# Shaping a nanobody against a helical face of toxin ParE1/3/4

The surface considered here is a helical face near the amino terminus of toxin ParE1/3/4 from Gammaproteobacteria. It mixes aliphatic and aromatic side chains with charged ones, and the binder meant to cover it is a nanobody (VHH).

Target sequence: MEYFVKIMPSAQENLEDIIYYIALDSPDRAASFAKDLVASISNTLSTLPEGGAKHKGNIRKISYRGYTAFYRVKKYEKLVEILHFVNLSKPLVNRGIDFERID

Starting nanobody: QLQLVESGGGLVQAGGSMRLSCAASRNIIGFVMGWHRQAPGKQRELVAKIFRGKIDYADSVKGRFTISRDNTKNTVYLQMNSLKVEDTAVYYCAALDIPTLKNYWGQGTQVTVSS

Co-folded model of the target and the binder:
């Protein structure tokens, strides 16, 4: 049974920032990476929605290639909501994200 | 899909100014727009990029070049001031469509800076 994975507006903004950051060198590489990041995380969460580590409250996290997705599971709706994509090892990429308020 | 046409290039004396334009065939609001350049015998390099309120420049052009966009005209500009001989290159407009992740490139416009 598969869950629907939804990229919330806040996560979409994070993806745009990641793409913008990477596109300094190579627009083709930025596009390819963003597609791979979204596809890999979405495919995993669609079948394993509770596979990510607990973060805080009902928020879980899962990482792929240096980026971490923060998400929540709505079991009744069979829905995963991805709230943020961040690179936790590169603080400059994470500017403006308040980890205490990810919900 | 999306067509990009650069204009405004040509010959200019060192210390001079020039403005490049990139006309898009449709709305560019959701795109990362940028300028790249390629000098003879060198790799293509990013010059400037713009996405909504975010603007970034290559270190070699900071303070001299300004990127801007007019969404009502589907046009991106590069204002180049205090031009140097090393700015001589073919300048390309580029667009990255965030929703589809597709890239688009213009044909390029030659900028030649003479001493």
């Amino acid at each position: 049974m598969e869950y629907f994975v939804k990229i919330m507006p806040s996560a979409q903004e994070n993806l745009e920032d990641i793409i913008y950051y990477i596109a300094l060198d190579s627009p083709d590489r930025a596009a390819s990476f963003a597609k791979d990041l979204v596809a890999s995380i979405s495919n995993t969460l669609s079948t394993l929605p509770e596979g990510g580590a607990k973060h805080k409250g009902n928020i879980r996290k899962i990482s792929y290639r240096g980026y971490t997705a923060f998400y929540r599971v709505k079991k009744y709706e069979k829905l995963v909501e991805i709230l943020h994509f961040v690179n936790l090892s590169k603080p400059l990429v994470n500017r403006g994200i308040d980890f205490e308020r990810i919900d | 899909q999306l067509q990009l046409v650069e204009s405004g290039g040509g010959l200019v004396q060192a210390g001079g100014s020039m403005r490049l334009s990139c006309a898009a065939s449709r709305n560019i609001i959701g795109f990362v727009m940028g300028w790249h350049r390629q000098a003879p015998g060198k790799q293509r390099e990013l010059v400037a990029k713009i996405f909504r309120g975010k603007i970034d420049y290559a270190d070699s052009v900071k303070g001299r070049f300004t990127i801007s966009r007019d969404n009502t005209k589907n046009t991106v500009y590069l204002q180049m001031n205090s031009l140097k001989v090393e700015d001589t290159a073919v300048y390309y407009c580029a667009a990255l469509d965030i929703p589809t992740l597709k890239n688009y490139w213009g044909q390029g416009t030659q900028v030649t800076v003479s001493s």

Every structure and outcome below comes from computational prediction, and none has been measured in a laboratory. Residues are numbered sequentially along each chain, without an antibody numbering scheme. Each step alters the template, meaning the best design so far, and is judged against it. The first template is the starting nanobody, which cannot be placed on the target with confidence.

## Step 1: L101→N

Binder L101, in CDR3, has no contacts that can yet be assigned. Replacing it with asparagine is predicted to impair binding, and leucine stays. The variant also lacks a reliable placement, so contacts cannot explain the loss.

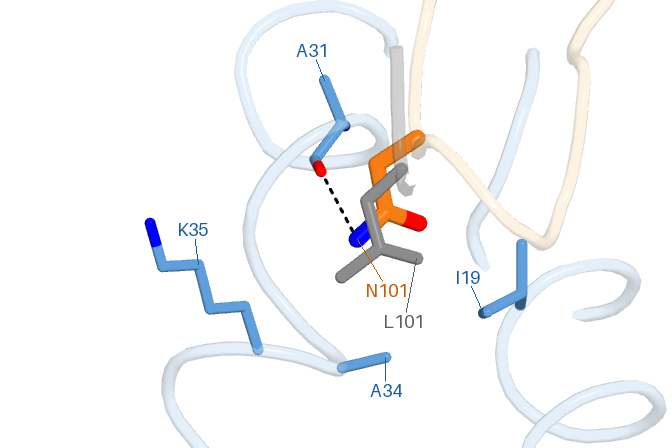
L101→N near target I19, A31, A34 and K35, with the old side chain in gray, the new one in orange and target residues in blue. Dashes in these pictures mark polar contacts in a single prediction; only those that persist from model to model count as bonds in the text.

## Step 2: N103→A

Alanine replaces binder N103, another CDR3 residue whose partners are uncertain. The change is predicted to be tolerated, but brings no gain and is not kept. How the nanobody sits remains unresolved.

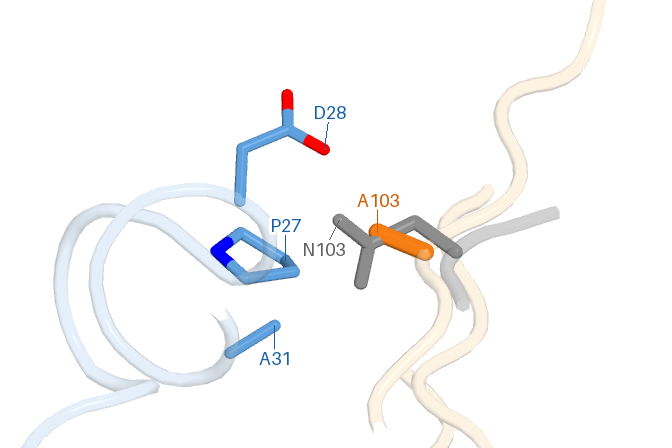
N103→A beside target P27, D28 and A31.

## Step 3: R52→I

In CDR2, binder R52, likewise without dependable contacts, becomes isoleucine. This variant underperforms in silico and is dropped. Losing a positive charge may matter, though there is no trustworthy complex to show why.

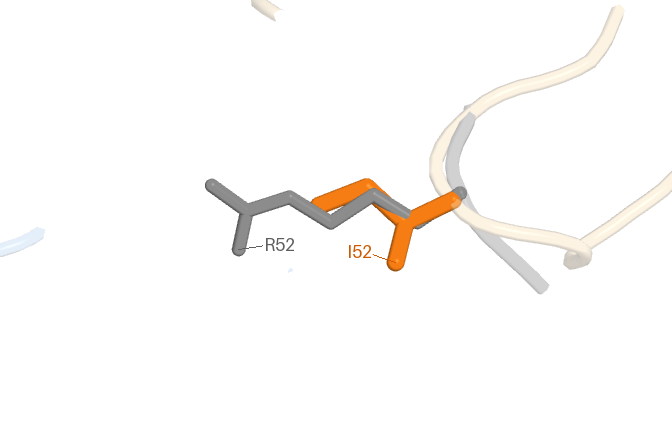
R52→I, with the old binder laid onto the new pose and no target residue near enough to draw.

## Step 4: V32→L and I98→M

Binder V32 in CDR1 becomes leucine, while I98 in CDR3 becomes methionine. Neither old residue has an established partner. Together the changes are predicted to be highly advantageous, and both enter the template.

The nanobody now adopts a defined position, with its L32 against target Y20 and its M98 against target E16 and I19. Both changes exchange a β-branched side chain for one with longer reach, which plausibly helps the loops meet the helix. Their separate contributions are unknown.

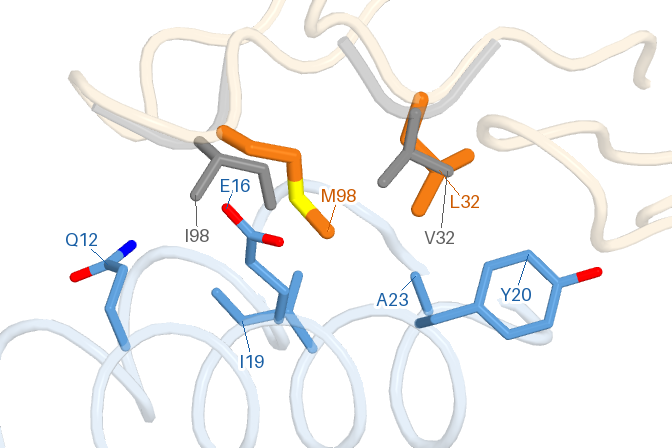
V32→L and I98→M with target Q12, E16, I19, Y20 and A23.

## Step 5: L101→Y

Binder L101, now lying against target I19, A31, A34 and K35, is changed to tyrosine. The variant outperforms the template in silico and replaces it.

The ring keeps those partners and extends to target V38, while binder L96 gains contact with target I19, P27 and A31. A broad aromatic side chain probably fills this largely nonpolar patch better and helps seat the rest of CDR3.

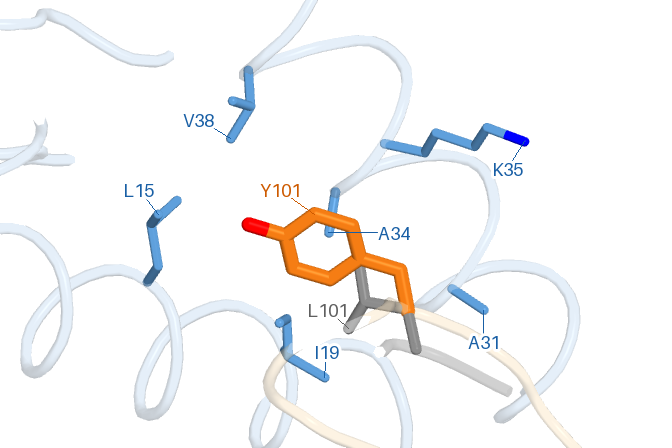
L101→Y among target L15, I19, A31, A34, K35 and V38.

## Step 6: F51→Y

Binder F51 in CDR2 rests on target E16 and Y20, and tyrosine adds a hydroxyl to its ring. Predicted binding is essentially unchanged, so the template retains phenylalanine.

Tyrosine preserves the packing and forms a hydrogen bond to target E16. That bond may do little more than repay the cost of taking both groups away from water.

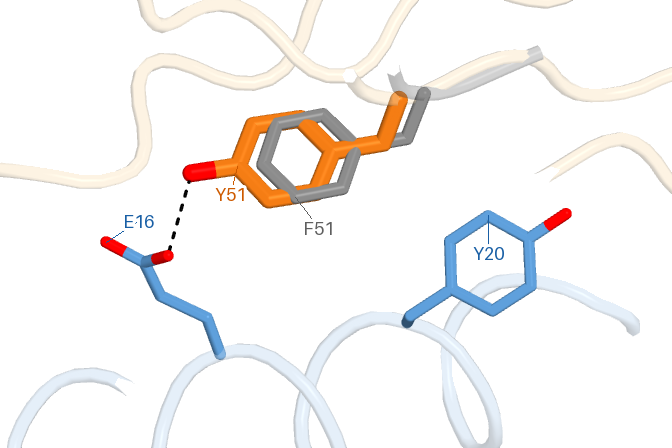
F51→Y next to target E16 and Y20.

## Step 7: N103→V

Valine replaces binder N103, which in this template touches target P27 and hydrogen-bonds to target D28. The change is predicted to improve binding and is carried forward.

Valine gives up the hydrogen bond and packs against both residues. Elsewhere, the backbone of binder I55 gains a hydrogen bond to target Y20, and binder Y101 loses touch with target V38. Compact nonpolar packing may suit this spot better than an exposed polar bond, although the distant adjustments could also contribute.

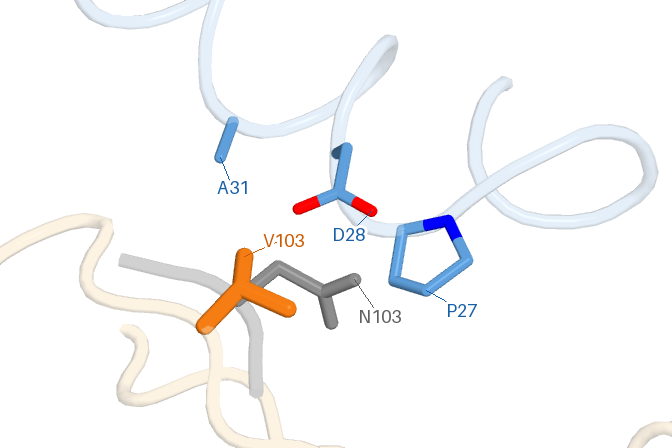
N103→V with target P27, D28 and A31.

## Step 8: F51→K

The ring of binder F51, lying on target E16 and Y20, is exchanged for lysine. This is predicted to be severely damaging, and the template stands.

Lysine forms a salt bridge with target E16 but leaves target Y20, and the nanobody shifts. Binder H36 and L46 lose their packing on target P27 and L24, respectively, and binder K49 loses its hydrogen bond to the target backbone. New contacts, including a salt bridge from binder K54 to target E13, do not compensate. Since tyrosine is tolerated here, the ring seems to be what steadies the arrangement.

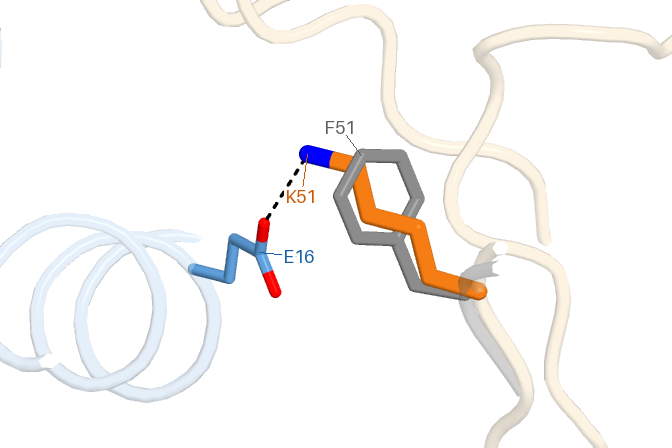
F51→K near target E16, with the old binder laid onto the new pose.

## Step 9: K49→W and D56→I

In CDR2, tryptophan replaces binder K49, which lies along target Y20 and L24 and hydrogen-bonds to the Y20 backbone. Isoleucine replaces binder D56, which touches target Y20 and bonds to it through both backbone and side chain. The pair underperforms by a wide margin in silico and is discarded.

The tryptophan instead reaches target P27 and bonds to the backbone of target A23, while the isoleucine meets target Y20 and L24. Binder Y101 regains target V38, but the hydrogen bonds to target Y20 from binder positions 49, 55 and 56 disappear. Losing this network is the likely cause, though neither change can be blamed alone.

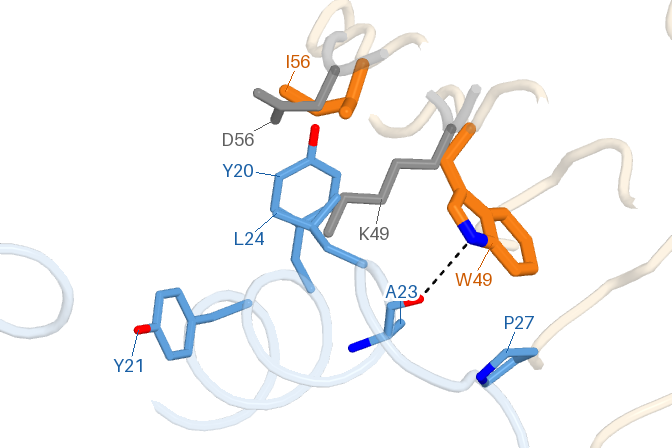
K49→W and D56→I with target Y20, Y21, A23, L24 and P27.

## Step 10: L32→I and D56→V

Binder L32, which leans on target Y20, becomes isoleucine, and binder D56, hydrogen-bonded to the same tyrosine, becomes valine. The combination is predicted to impair binding greatly, and neither change is kept.

The nanobody docks differently. The isoleucine still meets target Y20, but the valine only grazes target D17 and R95. This step and the last both remove binder D56, which suggests that its hydrogen bonds matter, although neither isolates it.

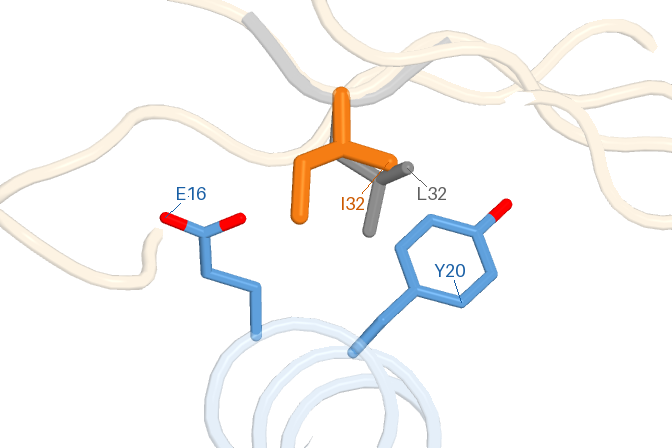
L32→I near target E16 and Y20, with the old binder laid onto the new pose.

## Step 11: Y101→K

Lysine takes the place of binder Y101, which covers target I19, A31, A34 and K35. In silico the variant underperforms, so tyrosine remains.

Lysine reaches the same residues, so the identity of the partners does not explain the result. A flexible chain probably covers them less well than a ring, and its charge may be unwelcome beside target K35.

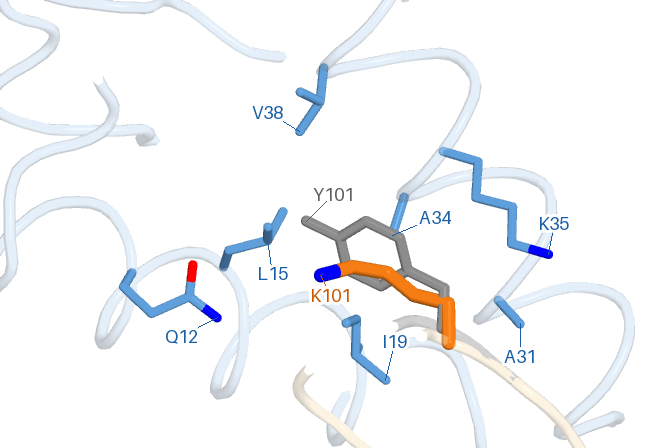
Y101→K with target residues including I19, A31, A34 and K35.

## Step 12: M98→L

Binder M98, in contact with target E16 and I19, is changed to leucine. The change is predicted to be damaging, and methionine is retained.

Leucine has the same partners, leaving no obvious structural cause. Unbranched methionine may simply follow the helix surface more closely.

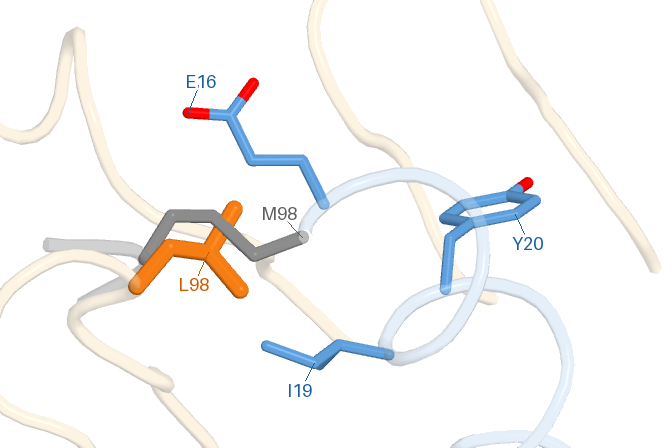
M98→L beside target E16, I19 and Y20.

## Step 13: Y101→D

Aspartate replaces binder Y101 over target I19, A31, A34 and K35. Predicted binding is sharply impaired, and the template is unchanged.

The nanobody can no longer be positioned reliably. A short, charged side chain presumably sacrifices packing and is costly to bury on so nonpolar a patch.

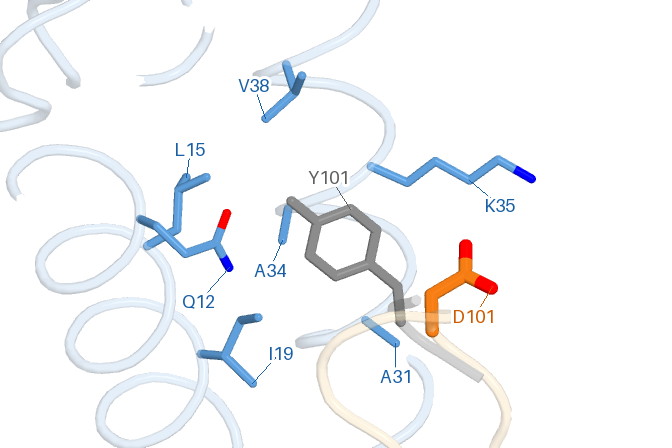
Y101→D with target residues including I19, A31, A34 and K35.

## Step 14: P99→S

Binder P99 in CDR3, which makes no consistent contact with the target, becomes serine. This change is predicted to be advantageous and joins the template.

Serine itself only brushes target Q12. However, the backbone of neighbouring binder M98 now hydrogen-bonds to that glutamine, and binder Y101 again reaches target V38. Lifting proline's backbone constraint probably lets the loop settle more closely.

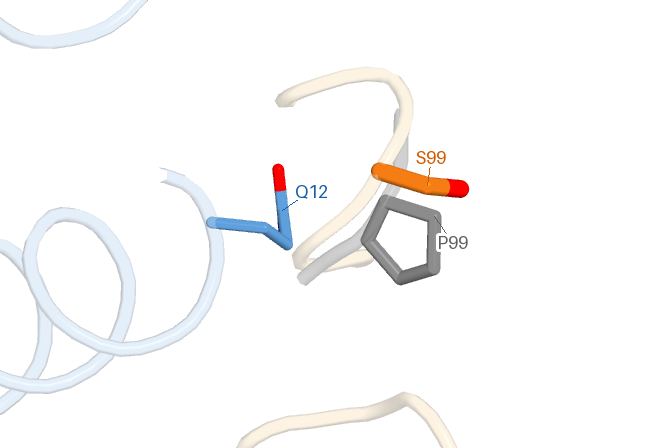
P99→S near target Q12.

## Step 15: Y101→F

Phenylalanine removes the hydroxyl from binder Y101, which now spans target I19, A31, A34, K35 and V38. The variant performs on a par with the template in silico and is not adopted.

The ring holds all those contacts and adds target L15. Aromatic bulk thus appears to matter here, while the hydroxyl seems dispensable.

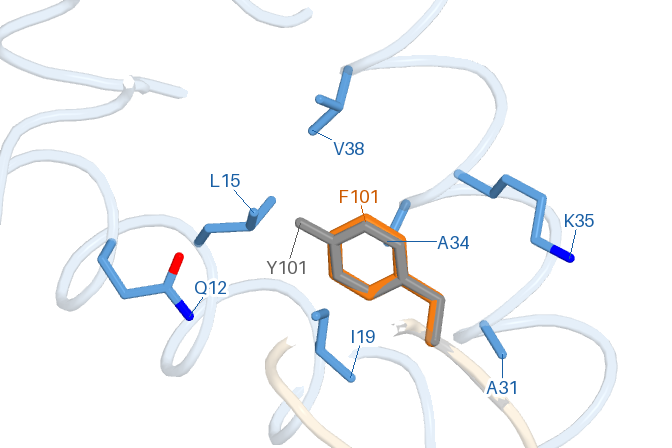
Y101→F with target residues including L15, I19, A34 and V38.

## Step 16: S99→N

Binder S99, in glancing contact with target Q12, becomes asparagine. The change is predicted to be tolerated without benefit, so serine stays.

Asparagine makes the same marginal contact. This supports the inference that the earlier gain comes from removing proline, with little owed specifically to serine.

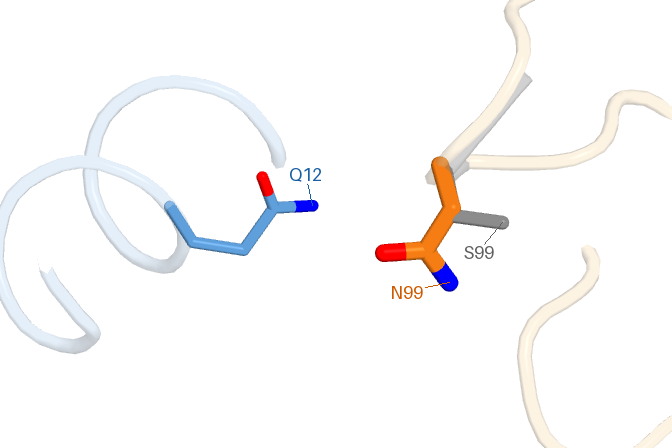
S99→N near target Q12.

## The design with V32→L, I98→M, P99→S, L101→Y and N103→V

The best design overall is the template established in step 14. It far outperforms the starting nanobody in silico, and its interface is predicted with confidence.

Final nanobody: QLQLVESGGGLVQAGGSMRLSCAASRNIIGFLMGWHRQAPGKQRELVAKIFRGKIDYADSVKGRFTISRDNTKNTVYLQMNSLKVEDTAVYYCAALDMSTYKVYWGQGTQVTVSS

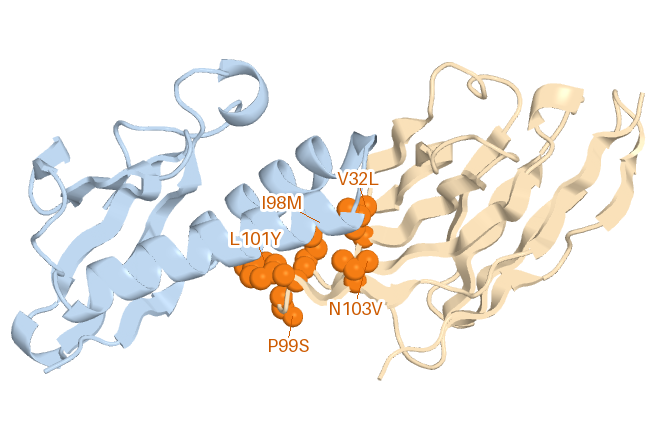
The whole final complex, with the target in pale blue, the binder in pale orange and side chains that differ from the start as orange spheres.

## What the predictions favor on this target

The predictions favor a binder that surrounds target Y20 with both packing and hydrogen bonds. Binder L32 and an aromatic ring at position 51 supply packing, while binder K49, D56 and the I55 backbone supply the bonds. Nearby, binder R52 and K54 form salt bridges with target E16 and D17, respectively.

Across the adjoining nonpolar patch, the predictions favor a hydrophobic CDR3. It places methionine at 98 against target E16 and I19, tyrosine or phenylalanine at 101 between target I19 and V38, and valine at 103 over target P27 and D28, supported by binder L96. Serine or asparagine is preferred to proline at binder position 99. The nanobody's framework residues H36, L46 and W105 cover target L24, P27 and D28, although no step tests them.

The changes to avoid, on these predictions, are charged or small polar side chains at binder position 101, lysine at 51, leucine at 98, isoleucine at 52, and combinations that trade the hydrogen bonds around target Y20 for hydrophobic bulk.